# A nanobody against a DUF5615 protein, one mutation at a time

We start with a 125-residue nanobody that lays its long CDR3 loop along a strand of its target, a bacterial DUF5615 domain-containing protein, while its other loops and part of its framework rest against a helix. Nothing here comes from a binding measurement: every structure and every effect is a prediction.

The target: MKLYLDADLSPRIAAALRARGVDTASAHEVGMARASDPEQLAFAAREARCLVTADVRHFRTLGVEAVREQRPHAGIILSSPRFRGAIGAIVGALARVAPRYPGGLGEYDVIYLTREPAR

The starting nanobody: QVQLQESGGGLVQPGGSLRLSCAASGFTVSDYDMSWVRQAPGEGREWVSYIIGGDGTTHYADSVKGRFTIARDNVKNTLYLLMDSLKSDDTAVYYCARLRDEDEDEDDVVPLFVWGQGTQVTVSS

In silico complex, binder last:
Amino acid sequence: MKLYLDADLSPRIAAALRARGVDTASAHEVGMARASDPEQLAFAAREARCLVTADVRHFRTLGVEAVREQRPHAGIILSSPRFRGAIGAIVGALARVAPRYPGGLGEYDVIYLTREPAR
Amino acid sequence: QVQLQESGGGLVQPGGSLRLSCAASGFTVSDYDMSWVRQAPGEGREWVSYIIGGDGTTHYADSVKGRFTIARDNVKNTLYLLMDSLKSDDTAVYYCARLRDEDEDEDDVVPLFVWGQGTQVTVSS
């Protein structure tokens, strides 16, 4: 699974995921930090990367619209507000999710990343 | 408890017809966006039909347009997929899906849609 972090997530998350062997890019690292949400999703799709975002409401809407309009993407992971500011928790959760989807998410798939499991 | 149970799959010859059913419990079918999704062996999931909660506006993938019909029966609280002119390419497991409300589930991964268990459709001579 290849990941693309939206601008609302720290690029430190991308660096930490790469150190753990997860192929990850960040909007901040590729000069896309000011791009609109549809532009972020389109870029991630062109790069065959699953988009990860904390902007749950807007990207949920984009995910439903993608199904209705038959506009494929490379998958969306919605990060719960419970992860806000918790870089280690987000890294841990994404590192666990990546092996569950070895081929990545499907062209219309959206999932919530709601919490880190207890130790 | 939200539950979705698909039925009506089976073996059918090319050109044949089937009606899939998705019996819903724990919610009213007409209040939610619902969809039929199929997955062939070794392939990703394909969204074949969608019906919008409330007004019932429908959408279809190009691969099934004109052959498949999504419908609701509010008395039986059941979603249907009427499939005509079936082809070998339609062979897949078919899942019923409902758009999930925002979720505070205890699981670390929660899909945007609630899924049924699926029903097998095989189109073969």
């Amino acid at each position: 699974m290849k990941l693309y972090l939206d601008a609302d997530l720290s690029p430190r998350i991308a660096a930490a995921l790469r150190a753990r062997g997860v192929d990850t890019a960040s909007a901040h690292e590729v000069g896309m930090a000011r791009a609109s949400d549809p532009e972020q999703l389109a870029f991630a799709a062109r790069e065959a990367r699953c988009l990860v975002t904390a902007d749950v409401r807007h990207f949920r809407t984009l995910g439903v619209e993608a199904v209705r309009e038959q506009r494929p993407h490379a998958g969306i992971i919605l990060s719960s507000p419970r992860f806000r500011g918790a870089i280690g928790a987000i890294v841990g959760a994404l590192a666990r999710v990546a092996p569950r989807y070895p081929g990545g998410l499907g062209e219309y798939d959206v999932i919530y990343l709601t919490r880190e499991p207890a130790r | 408890q939200v539950q979705l149970q698909e039925s009506g799959g089976g073996l059918v010859q090319p050109g044949g017809s089937l009606r899939l059913s998705c019996a819903a419990s724990g919610f009213t079918v007409s209040d939610y966006d619902m969809s039929w999704v199929r997955q062939a062996p070794g392939e990703g999931r394909e969204w074949v039909s969608y019906i919008i909660g409330g007004d019932g506006t429908t959408h279809y993938a190009d691969s099934v347009k004109g052959r498949f019909t999504i419908a609701r029966d509010n008395v039986k609280n059941t979603l249907y997929l009427l499939m005509d002119s079936l082809k070998s390419d339609d062979t897949a497991v078919y899942y019923c899906a409902r758009l999930r409300d925002e979720d505070e589930d205890e699981d670390d991964v929660v899909p945007l849609f609630v899924w049924g268990q699926g029903t097998q459709v095989t189109v073969s001579s």

Numbering runs sequentially along each chain, with no antibody scheme. The target helix presents Arg60, Val64, Val67 and Arg68, and the target stretch from Val110 to Thr114 offers backbone hydrogen bonds. Each step makes one mutation in the baseline, our best design so far, and is compared with it.

## Step 1: V109I

Binder Val109, in CDR3, rests on target Ile111. Lengthening it to isoleucine is predicted to be neutral, so we keep valine. The larger side chain also reaches target Val97 and Arg100, while binder Asp108 sits near the like charge of target Glu116. The added packing apparently brings no net benefit.

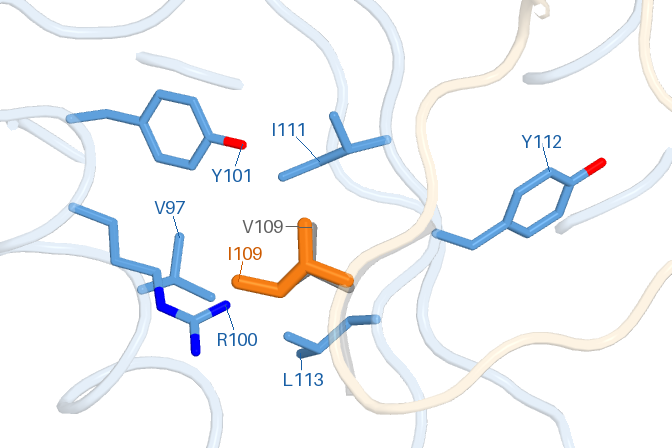
V109I, with the old side chain in gray, the new one in orange and target residues, including Val97, Arg100 and Ile111, in blue. Here and below, any dashes link polar atoms that lie close in one sampled model; some don't hold up in repeat predictions, and the text doesn't count them.

## Step 2: L112D

Further along CDR3, Leu112 lies against target Arg60, Val110 and Tyr112, and pairs its backbone with that valine. With aspartate here, predicted affinity is far lower, and leucine stays. The complex has no reliable modelled arrangement, but a charge probably suits this largely nonpolar patch poorly, even with an arginine nearby.

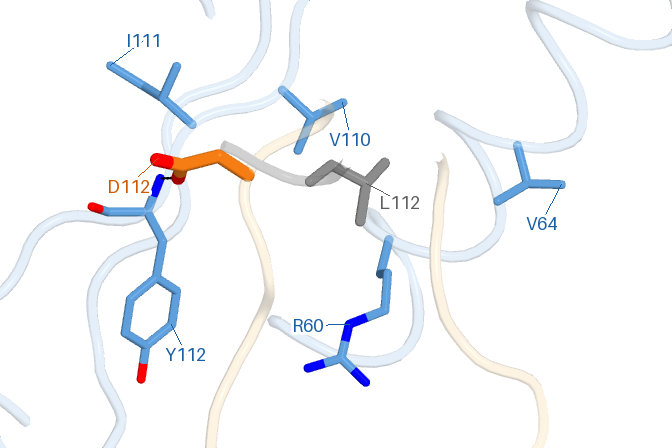
L112D beside target Arg60, Val110 and Tyr112.

## Step 3: E102S

Glu102 of CDR3 only grazes target Val56 and Tyr112. We swap it for serine, and the nanobody is predicted to bind worse, so glutamate remains. The variant's placement is uncertain, and such faint original contacts do not explain the loss.

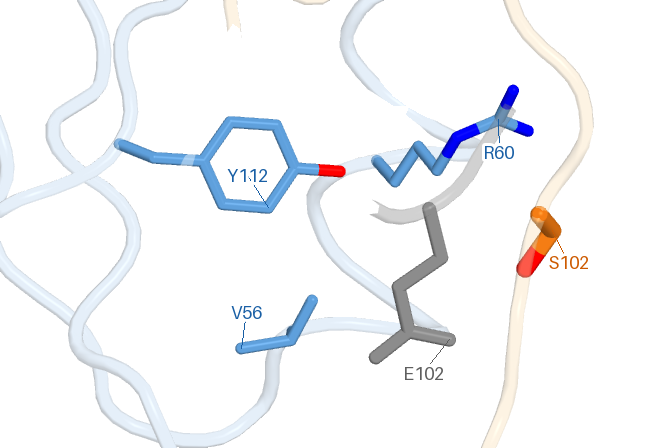
E102S with target Val56, Arg60 and Tyr112.

## Step 4: L99D

Now we put aspartate in place of Leu99, a CDR3 residue that leans on Arg60 and Val64 of the target helix. This is predicted to be strongly deleterious, and the baseline holds. No dependable structure emerges. A short, charged side chain is likely a poor cover for valine and the hydrocarbon stem of arginine.

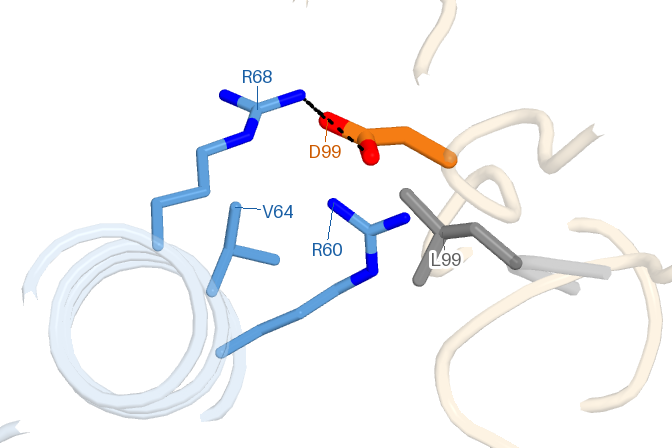
L99D facing target Arg60, Val64 and Arg68.

## Step 5: L112F

Back at binder Leu112, with its contacts to target Arg60, Val110 and Tyr112, we try phenylalanine. Predicted affinity is lower, so we retain leucine. We cannot trust the new geometry, but the result suggests that being hydrophobic is not enough: a broad, rigid ring may fit badly.

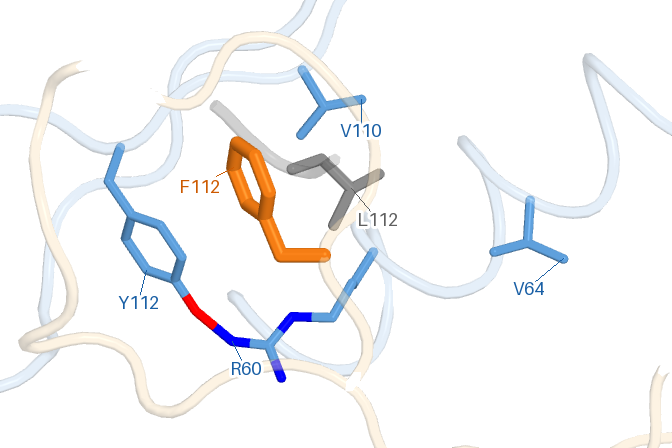
L112F among target Arg60, Val64, Val110 and Tyr112.

## Step 6: D33E

In CDR1, Asp33 forms a salt bridge with target Arg68. Glutamate keeps the charge and adds one carbon. The variant is predicted to bind far worse and is set aside. How it would sit is unresolved. Since the charge is the same, the site probably depends on the shorter reach of aspartate.

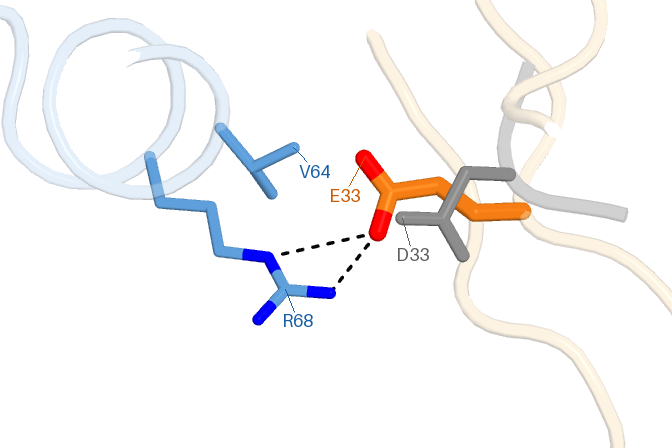
D33E next to target Val64 and Arg68.

## Step 7: L99V

We return to binder Leu99, over target Arg60 and Val64, and substitute valine. The mutation is predicted to be deleterious, and leucine keeps its place. Again the placement is doubtful. Valine costs less than aspartate did, which suggests that both nonpolar character and the length of leucine matter.

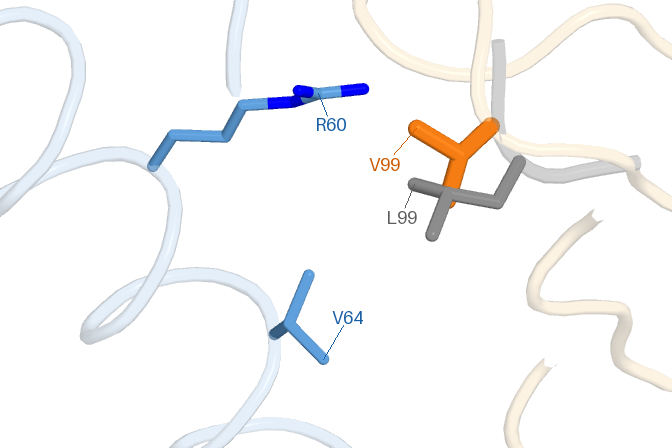
L99V opposite target Arg60 and Val64.

## Step 8: D107G

Asp107 in CDR3 makes a backbone hydrogen bond to target Thr114. Glycine removes its side chain altogether. Predicted affinity is higher, and D107G enters the baseline. The hydrogen bond persists, so no new contact accounts for the gain. Glycine may let the loop turn more easily, and it also takes a charge out of a very acidic stretch.

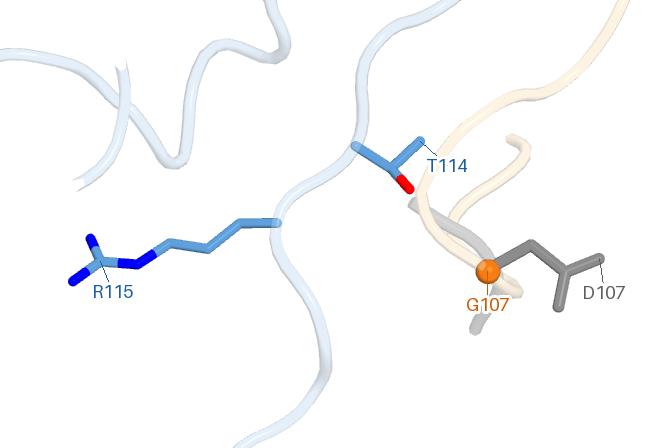
D107G near target Thr114 and Arg115.

## Step 9: D108E

Next door, binder Asp108 forms a salt bridge with target Arg100, pairs its backbone with target Thr114 and lies close to target Glu116. Extending it to glutamate is predicted to be beneficial, giving the baseline D107G/D108E.

The salt bridge now goes to target Arg96, and a further hydrogen bond to target Thr114 joins the backbone pairing. Binder Val110 and Leu112 also gain packing against target Tyr112. Perhaps the longer side chain reaches an arginine while letting the loop settle onto the strand. Notice that this same substitution was costly at binder position 33.

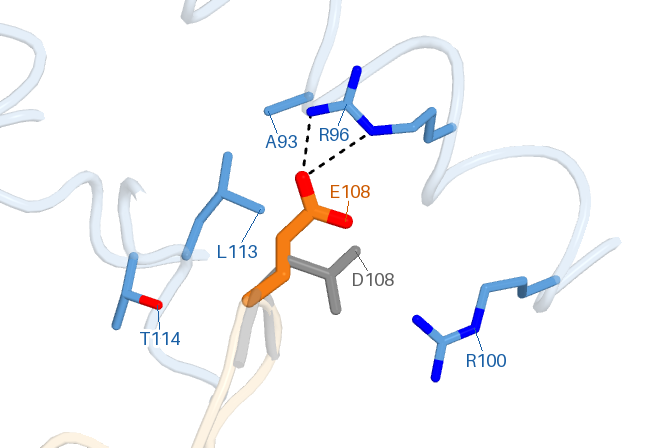
D108E with target Arg96, Arg100 and Thr114.

## Step 10: D105K

Asp105, also in CDR3, just brushes target Thr114. We reverse its charge with lysine. The nanobody is predicted to bind better, so we carry D105K/D107G/D108E forward. Lysine lies along target Tyr112 and Thr114, and framework Trp47 gains a backbone hydrogen bond to target Gln70. The benefit could come from these contacts or simply from shedding another acidic side chain, and this step alone cannot separate the two.

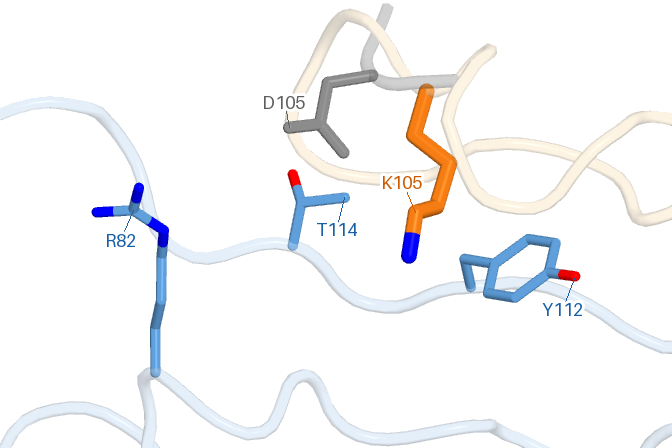
D105K beside target Arg82, Tyr112 and Thr114.

## Step 11: R100Q

The binder's own Arg100, in CDR3, makes a backbone hydrogen bond to target Arg60. With glutamine instead, predicted affinity is much lower, and we keep arginine. The bond survives, though binder Lys105 loses its packing on target Thr114. That seems too little to explain so large a drop. The arginine may help organize the acidic loop from within.

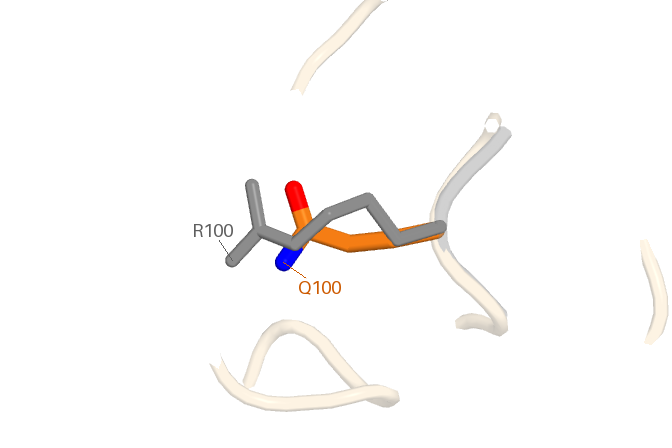
R100Q on the binder, with no target residue close enough to be drawn.

## Step 12: K105Y

Binder Lys105 rests on target Tyr112 and Thr114, and we exchange it for tyrosine. This variant is predicted to bind worse, leaving the baseline as it is. Tyrosine touches the same residues, but binder Val110 loses its packing on target Tyr112. The bulky ring may disturb how the neighboring segment sits.

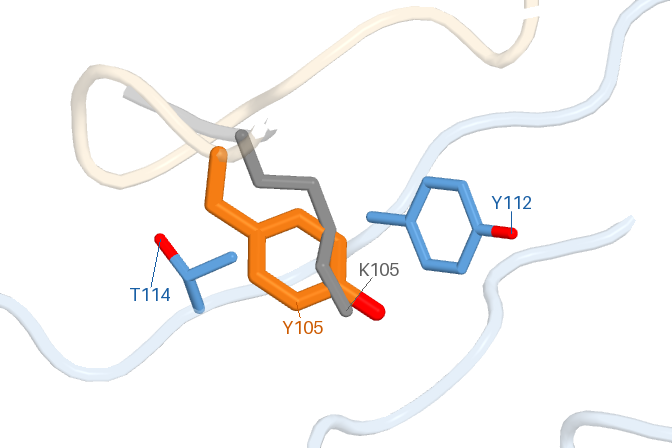
K105Y alongside target Tyr112 and Thr114.

## Step 13: L112I

Here isoleucine replaces binder Leu112, which contacts target Arg60, Val110 and Tyr112. Predicted affinity is essentially unchanged, and we stay with leucine. Isoleucine gives up target Arg60 but keeps the backbone pairing and the packing on target Val110 and Tyr112. Taken with aspartate and phenylalanine, this points to a site that prefers a medium-sized aliphatic side chain.

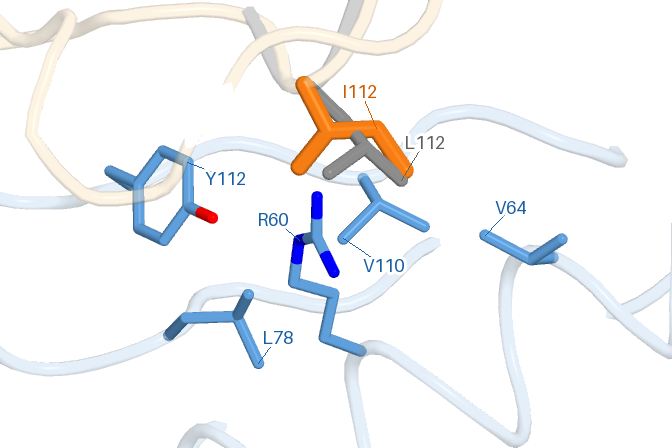
L112I among target Arg60, Val64, Leu78, Val110 and Tyr112.

## Step 14: K105G

Now glycine takes the place of binder Lys105, removing the side chain that meets target Tyr112 and Thr114. The mutation is predicted to be neutral, and lysine remains in the baseline. Glycine makes no lasting target contact, and binder Val110 again loses its packing on target Tyr112.

So the gain in step 10 probably owes more to removing aspartate than to adding lysine. And because the lost packing is tolerated here, it cannot by itself explain the tyrosine result.

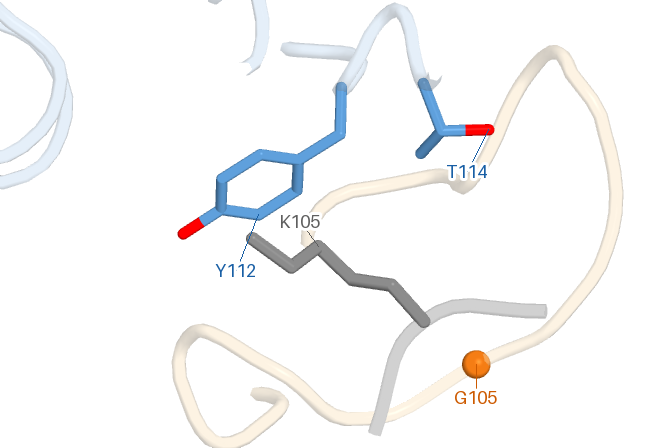
K105G near target Tyr112 and Thr114.

## Step 15: G107A

Binder Gly107 hydrogen-bonds through its backbone to target Thr114. Alanine adds a single methyl group. That is predicted to be deleterious, so glycine stays. The hydrogen bond is still present. Since uncharged alanine also falls short, the advantage of glycine likely lies in its backbone freedom or small size, beyond any effect of charge.

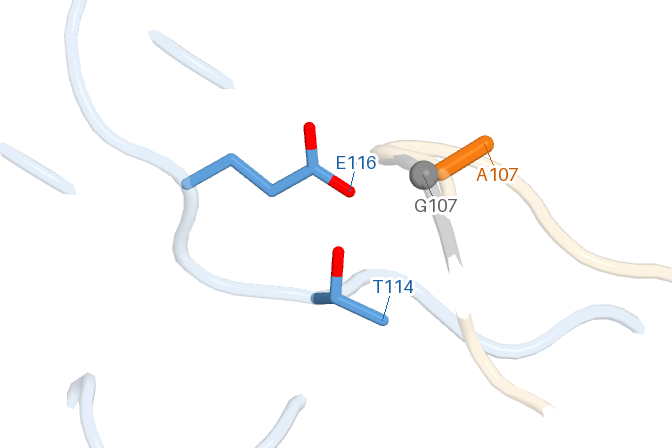
G107A with target Thr114 and Glu116.

## Step 16: V110G

The binder's Val110, in CDR3, both pairs its backbone with target Tyr112 and presses against it. We change it to glycine, and the design is predicted to bind far worse. Valine is retained. The backbone bond remains while the packing disappears. Losing that packing was tolerable in step 14, so valine probably also matters for holding the backbone extended, as beta-branched residues tend to do.

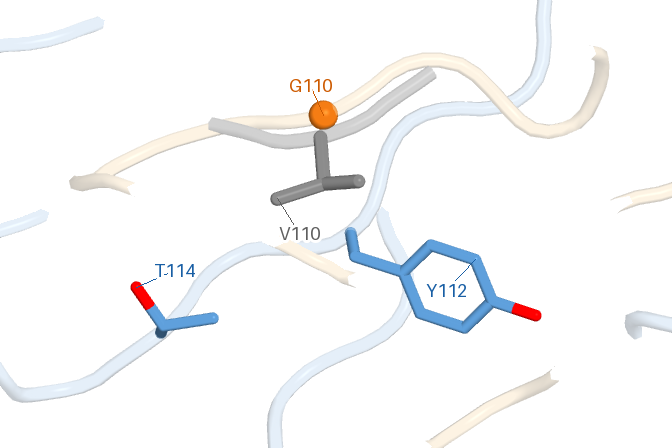
V110G beside target Tyr112 and Thr114.

## Step 17: Y50I

In CDR2, Tyr50 spreads across target Val64, Val67 and Arg68. Replacing it with isoleucine is predicted to be strongly deleterious, and the baseline stands. Isoleucine reaches only target Val67, and binder Ile52 loses contact with target Arg68. The broad aromatic ring seems to cover this helix face in a way the smaller side chain cannot.

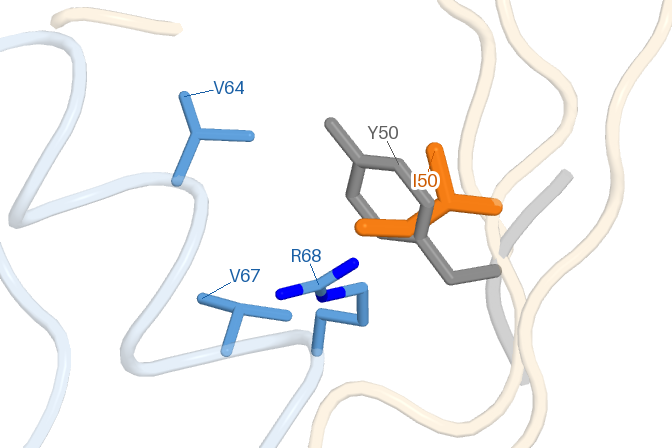
Y50I facing target Val64, Val67 and Arg68.

## D105K/D107G/D108E and what the target wants

The best design in the series carries D105K/D107G/D108E. Its predicted affinity is far higher than that of the start, and its interface is modelled with confidence.

Its sequence: QVQLQESGGGLVQPGGSLRLSCAASGFTVSDYDMSWVRQAPGEGREWVSYIIGGDGTTHYADSVKGRFTIARDNVKNTLYLLMDSLKSDDTAVYYCARLRDEDEKEGEVVPLFVWGQGTQVTVSS

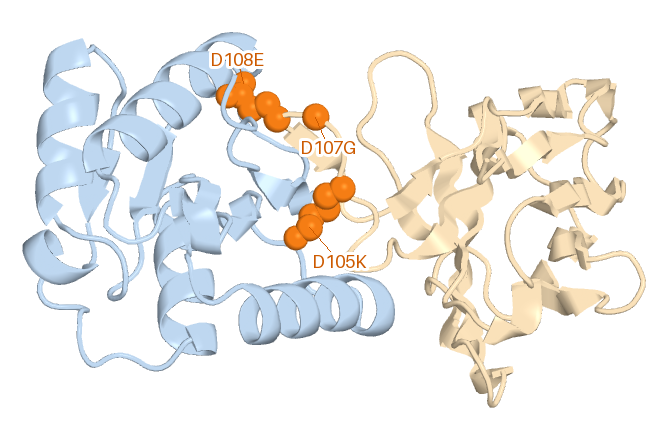
The whole final complex, with the target in pale blue, the binder in pale orange and the D105K/D107G/D108E positions as orange spheres.

Against the target helix, the predictions favor closely matched shapes: a short acid at binder position 33 for target Arg68, tyrosine at binder 50 to span the helix face, and leucine at binder 99 over target Arg60 and Val64.

Along the target strand, they favor backbone pairing supported by aliphatic side chains, with valine or isoleucine at binder position 109, valine at 110, and leucine or isoleucine at 112. In the binder loop leading there, they favor lysine or glycine at 105, glycine at 107, and glutamate at 108 to reach target Arg96. They also favor keeping binder Arg100 and Glu102, which seem to matter more than their modest contacts with target Arg60 in this design would suggest.

In the binder, the predictions argue against aspartate at the nonpolar sites 99 and 112, aromatic bulk at 105 or 112, a longer acid at 33, a side chain at 107, and smaller residues at 50, 99 or 110.